Side-chain changes in a minibinder against an Actinomycetospora polyketide cyclase family protein

The target was a polyketide cyclase/dehydrase/lipid transport protein from Actinomycetospora, or possibly one domain of it. The site addressed by the binder was a largely helical stretch rich in proline, valine and alanine, together with neighbouring loop and strand residues. All structures and effects on binding described here were computed, and none was measured.

Target sequence: MVTVVNRLDVDAAPETVFDHVADLRTEAVWNPACRRVDLLGREPLGVGSRFRGTWHGMGTADAEILAFDRPWYWRTRLRFRGVDVDIVGEVTDRERGCHLTLTLELGARGVARPLLPPAGVVLRAAGRRNMRRLAEMLTMPGV

Starting minibinder, 77 residues: MRRRRRRSRDYGSEAYRAAKEFIREAIEAGNDVEELLKDLKREFKEIFRANPHLSEDYIQYAENVIDYLEREYRRQQ

In the starting model, the binder's first helix placed Y11 against target V111 and P114, A15 against P114, and A26 against V122. On the same helix, F22 lay among target G57, M58, A119 and V122, and E25 hydrogen-bonded to target H56. The backbone of G30, in the following loop, bonded to target R129. The second helix covered target P117, P118, V121 and V122 with L36, D39, L40, E43, F44 and I47, while Y61 on the third bonded to the backbone of target P114. Each candidate was made from, and compared with, the best design so far, called the working design. All changes were in the binder.

The first candidate combined F22->R, N31->E, L40->A and F44->L, and was predicted to diminish binding greatly. It could not be placed on the target with confidence, so its new contacts were unknown. A charge in the nonpolar surroundings of F22, and smaller side chains over target P117, P118 and V121, could each have contributed.

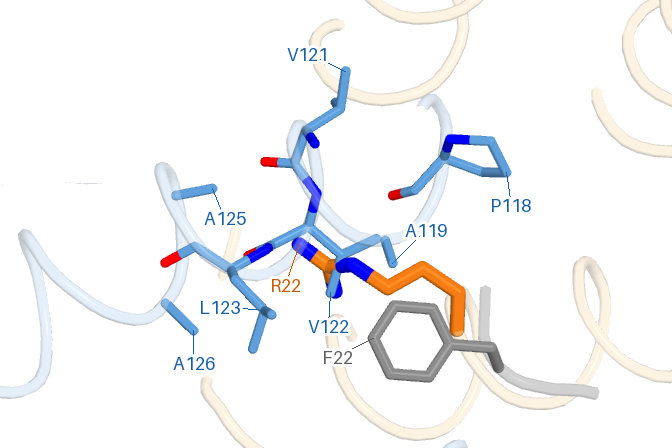
F22->R laid onto the working design's pose near target A119, V122 and L123, with the old side chain gray, the new one orange and target residues blue. These views use one predicted model apiece and draw its polar contacts as dashes; a bond that most other predictions lack is treated as absent in the text.

A15->K with D39->P was expected to hurt severely. The original residues had rested on target P114 and V121, respectively, and no reliable arrangement emerged for their replacements. Lysine may have been too large for the alanine's space, and proline, which lacks a backbone amide hydrogen, may have disrupted the second helix.

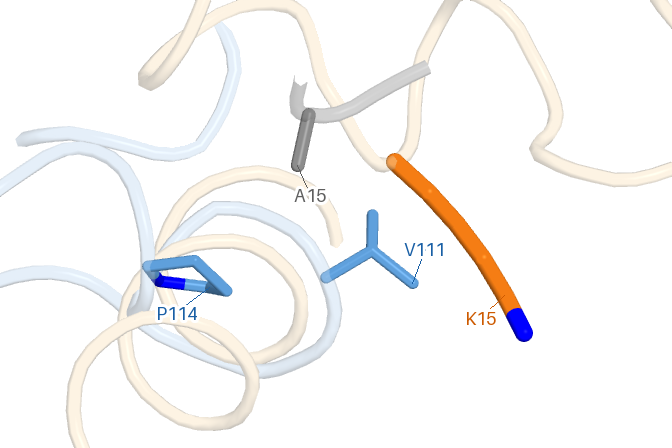
A15->K superimposed on the working design's pose, beside target V111 and P114.

The candidate carrying D39->N and L40->S was expected to be a much weaker binder. Its position on the target was uncertain. L40 had covered target P118 and V121, which a small polar serine would shield poorly, although the loss of charge at position 39 could not be ruled out as a cause.

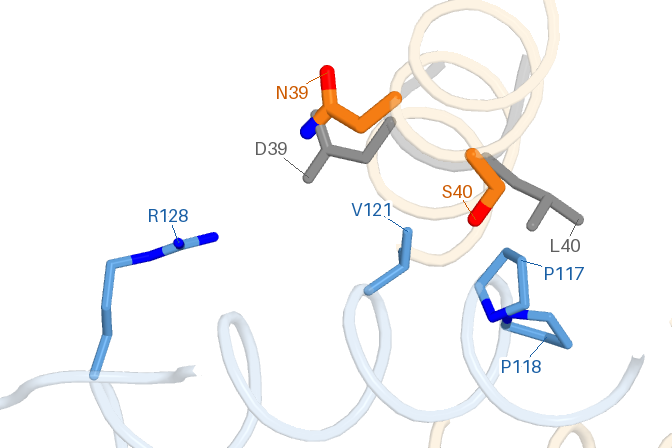
L40->S and D39->N laid onto the working design's pose, with target P117, P118, V121 and R128.

Together, E14->P, A15->P, F22->I and N31->L were predicted to be highly damaging. The model gave no trustworthy contacts. Consecutive prolines probably distorted the first helix where A15 had met target P114, and isoleucine may not have spanned the gap from target M58 to V122 as the phenylalanine ring had.

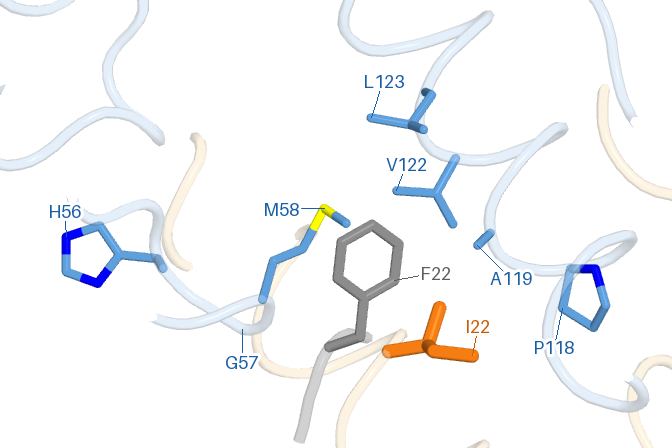
F22->I among target G57, M58, A119 and V122.

A19->F paired with N31->Y was predicted to diminish binding. A19 had only grazed target L115 and P118, whereas F19 lay against both and against A119. Y31 settled on target A126, which the asparagine had merely brushed. Elsewhere, binder A26 lost target V122, binder D39 lost V121, and binder F44 shifted from P117 to P118. The larger side chains may have gained their contacts by displacing their neighbours.

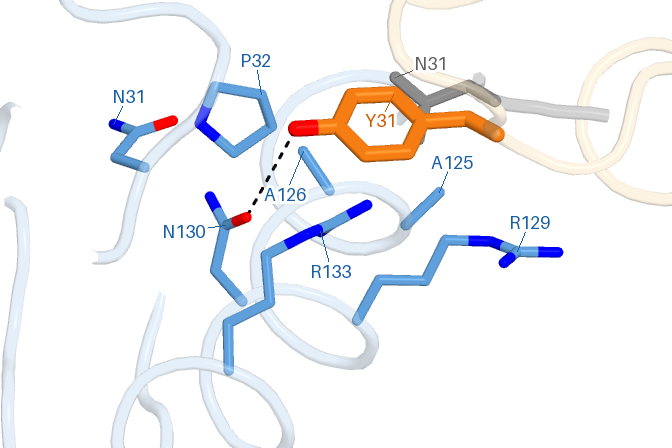
Binder N31->Y near target P32, A125, A126 and R129.

The next candidate, with Y11->Q, D32->W, L36->I and Y58->I, was expected to be a far weaker binder. No dependable complex was obtained. D32 and Y58 had had little contact with the target, so removing the Y11 ring from target V111 and P114, or reshaping L36 against target V122, offered more direct explanations, though neither was tested alone.

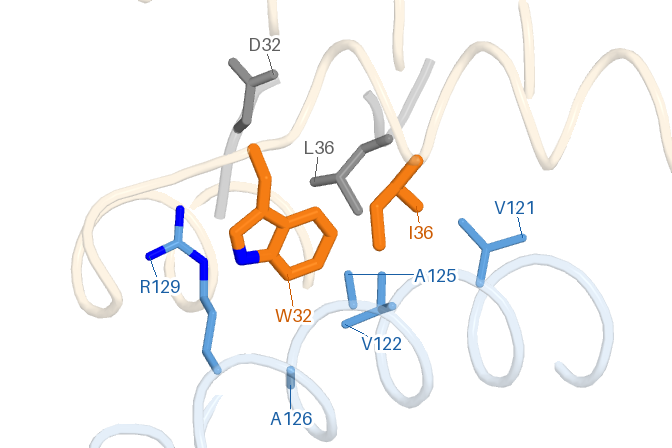
L36->I and D32->W overlaid on the working design's pose, near target V121, V122, A125 and R129.

A15->E, A18->D, F22->R and N31->E were jointly expected to hurt. The new contacts could not be established, but each change put a charge near nonpolar target residues, including P114, L115, V122 and A126. Burying charges without partners is costly and may have accounted for the loss.

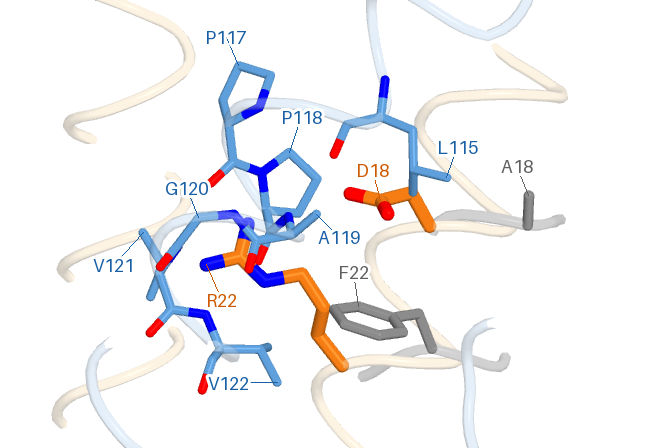
F22->R and A18->D laid onto the working design's pose, with target L115, P118, A119 and V122.

The combination of A15->P, F22->I, N31->A and R49->E was predicted to diminish binding sharply. Its binding geometry remained unresolved. R49 had made no lasting target contact, which made the proline facing target P114 and the loss of the F22 ring, both shared with an earlier candidate, the likelier causes.

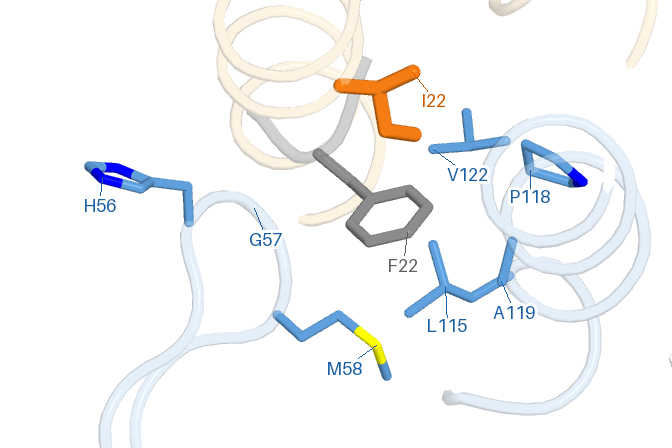
F22->I superimposed on the working design's pose, among target G57, M58, A119 and V122.

Introducing E21->N, F22->L, L36->W and D39->Y was predicted to be very damaging. With no reliable placement, the reason could only be inferred. Leucine kept position 22 nonpolar but offered less surface, while two large aromatic groups may have crowded target V122 and V121, where L36 and D39 had fitted.

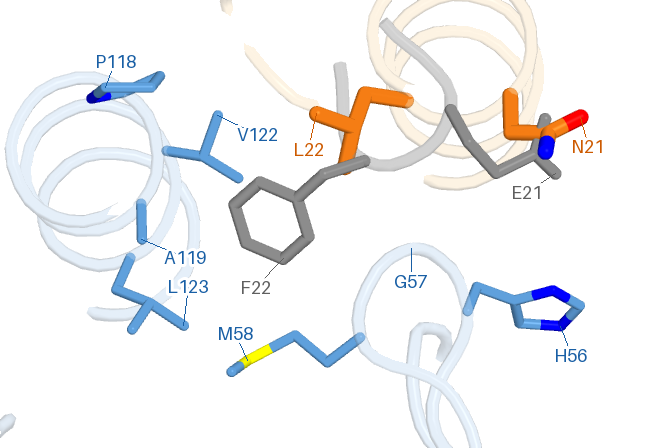
F22->L and E21->N overlaid on the working design's pose, near target H56, G57, M58 and V122.

I23->V with N31->Q was expected to hurt greatly. I23 had only lightly touched target P118 and V122, as had binder N31 at target A125, A126 and R129, and the candidate could not be confidently positioned. These faint contacts did not explain so large an effect from two conservative changes.

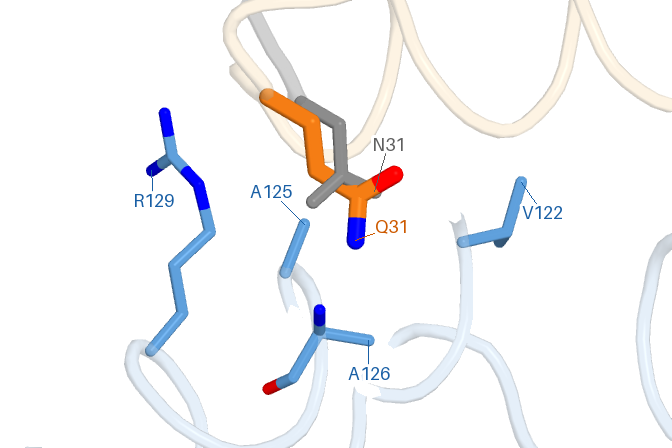
N31->Q laid onto the working design's pose, beside target V122, A125, A126 and R129.

A candidate bearing G30->D, N31->W, L36->K and L40->I was expected to be a much weaker binder. It yielded no credible interface. Glycine permits backbone angles that aspartate adopts less readily, so the loop's bond to target R129 may have suffered. Lysine also brought a charge toward target V122, and isoleucine altered the shape presented to target P118 and V121.

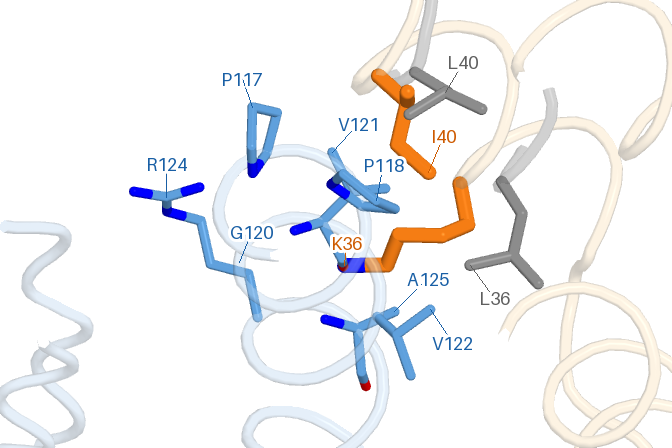
L40->I and L36->K superimposed on the working design's pose, with target P118, V121, V122 and A125.

Y11->L and E25->L together were predicted to be damaging. L11 retained target V111 but not P114, and L25 still touched target H56 but lost the hydrogen bond and the contact with G57. Binder A19 gained target P118, while binder D39 lost V121. Leucine apparently replaced neither the reach of the ring nor the polar end of the glutamate, though their separate costs were unknown.

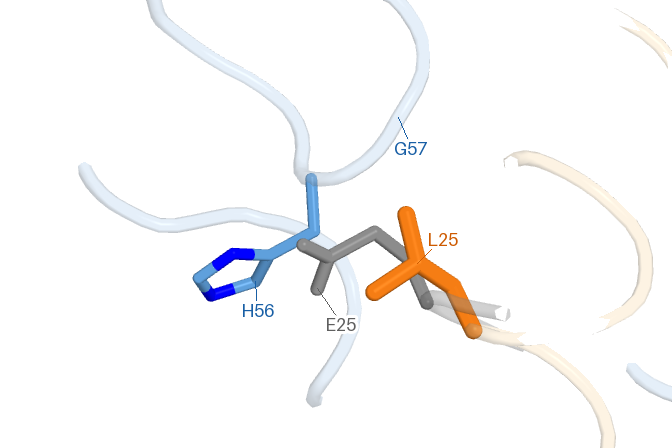
E25->L beside target H56 and G57.

The single change E28->R, still made on the starting sequence, was predicted to boost binding. Neither side chain at this first-helix position contacted the target steadily. Elsewhere, binder E25 lost its hydrogen bond to target H56, and binder D39 and F44 drew away from target V121 and P117. The contacts therefore did not explain the gain, which may have reflected longer-range electrostatics. This candidate became the working design.

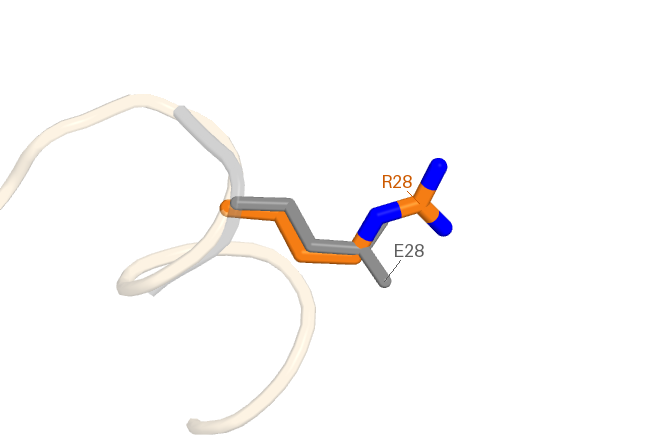
E28->R, with no target residue close enough to be drawn.

Adding E21->R and L40->M was predicted to be highly advantageous. R21 just reached target G57, whereas E21 had made no steady contact. M40 covered target P118 and V121 as leucine had, and binder F44 gained contact with P118. Flexible, unbranched methionine may have let the second helix settle more closely, but the charge reversal could equally have mattered. Both changes were carried forward with R28.

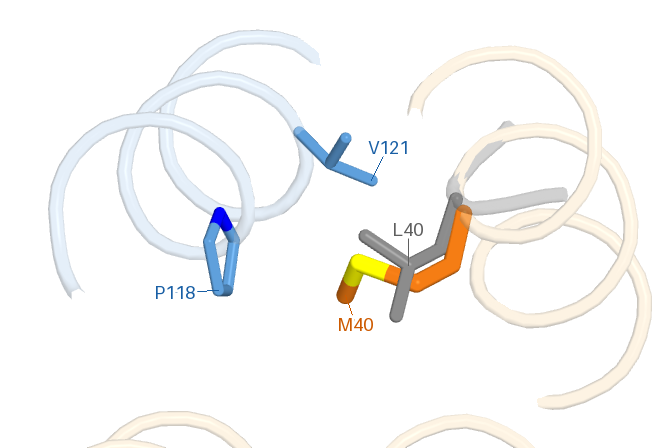
L40->M against target P118 and V121.

A29->L with N31->L was predicted to diminish binding substantially. In the working design, A29 now rested on target P32, and binder N31 lay against target A126 and hydrogen-bonded to its backbone. The candidate had no well-defined bound position. A leucine side chain cannot form that hydrogen bond, which made position 31 a plausible source of the loss.

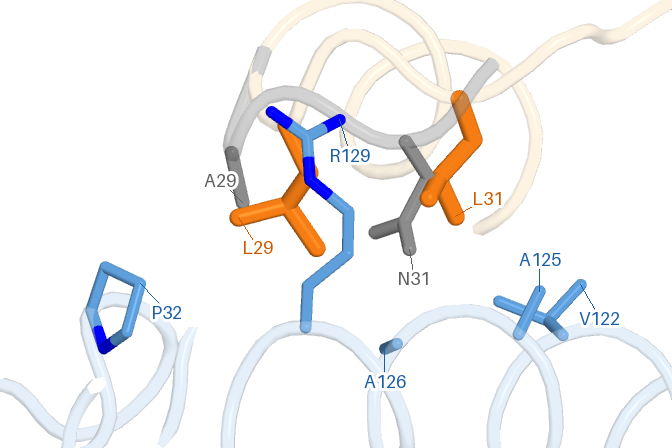
N31->L and A29->L near target P32, A126 and R129.

With Y11->A, A18->F, R21->N and N31->D, the next candidate was expected to be a far weaker binder. Its contacts could not be assigned reliably. Aspartate resembles asparagine in shape but cannot ordinarily donate a hydrogen bond to the backbone of target A126. The other changes removed a ring from target P114, added bulk beside L115 and withdrew the arginine near G57, so no single cause could be identified.

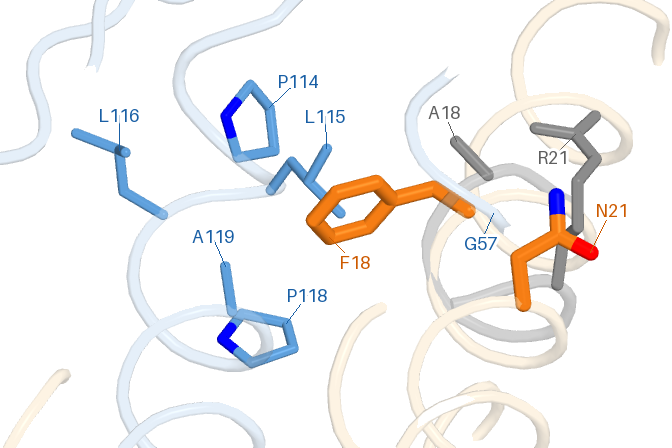
A18->F and R21->N laid onto the working design's pose, with target G57, P114, L115 and P118.

R3->G, A29->L, K45->D and R49->E were together expected to help. L29 kept the alanine's contact with target P32 and extended it to A33, while the other three positions had no steady target contact before or after. Broader nonpolar packing was a reasonable explanation, although it was not isolated from the shift in charge. The result also suggested that N31->L had been the harmful partner of A29->L earlier. All four changes were retained.

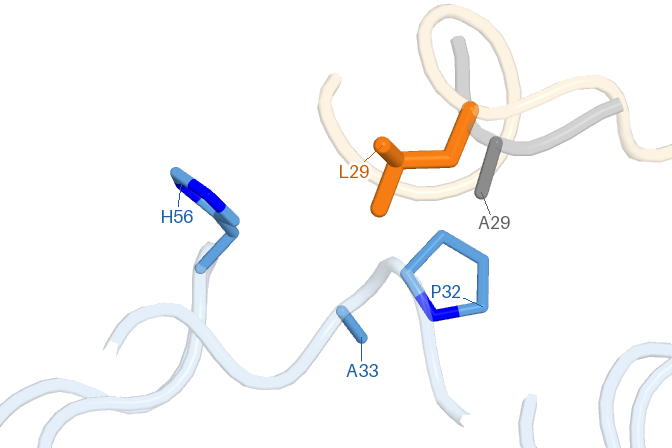
A29->L beside target P32, A33 and H56.

That candidate was the best overall, carrying R3->G, E21->R, E28->R, A29->L, L40->M, K45->D and R49->E. It was expected to be a much stronger binder than the starting design, and its interface was modelled with confidence.

Final sequence: MRGRRRRSRDYGSEAYRAAKRFIREAIRLGNDVEELLKDMKREFDEIFEANPHLSEDYIQYAENVIDYLEREYRRQQ

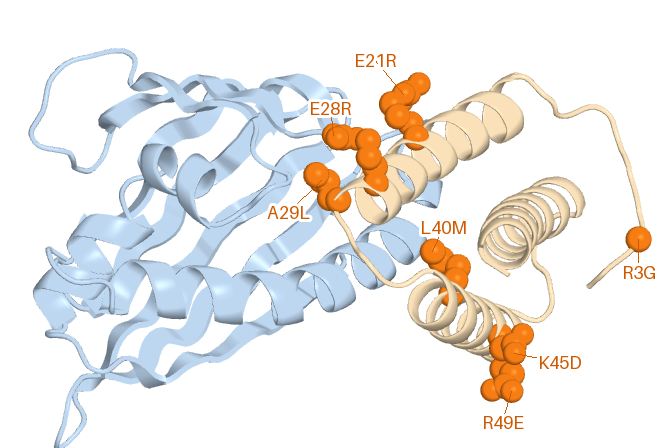
The whole final complex, with the target pale blue, the binder pale orange and the side chains that differ from the start as orange spheres.

The predictions favored a closely fitted nonpolar face over the target's proline-rich helix. In the final model, binder F22 spanned target G57, M58, A119, V122 and L123, and every candidate that replaced this ring fared worse, although always alongside other changes. Binder L36, M40, E43, F44 and I47 covered target P117, P118, V121 and V122. Small alanines at binder positions 15 and 19 met target P114 and P118, with binder Y11 on target V111 and binder Y61 bonded to the P114 backbone.

Around this face, the predictions favored keeping binder G30 and N31 for hydrogen bonds to target R129 and A126, and E25 beside target H56. The best model also had leucine at binder position 29 against target P32 and A33, acidic E35 and D39 in salt bridges with target R128, and arginines at binder positions 21 and 28, of which only R28 was shown to be favorable on its own. With the caution that most changes came in groups, the predictions argued against prolines within the binder's helices, charged or small polar residues on its nonpolar face, aromatic bulk at positions 18, 19 and 36, and replacement of N31.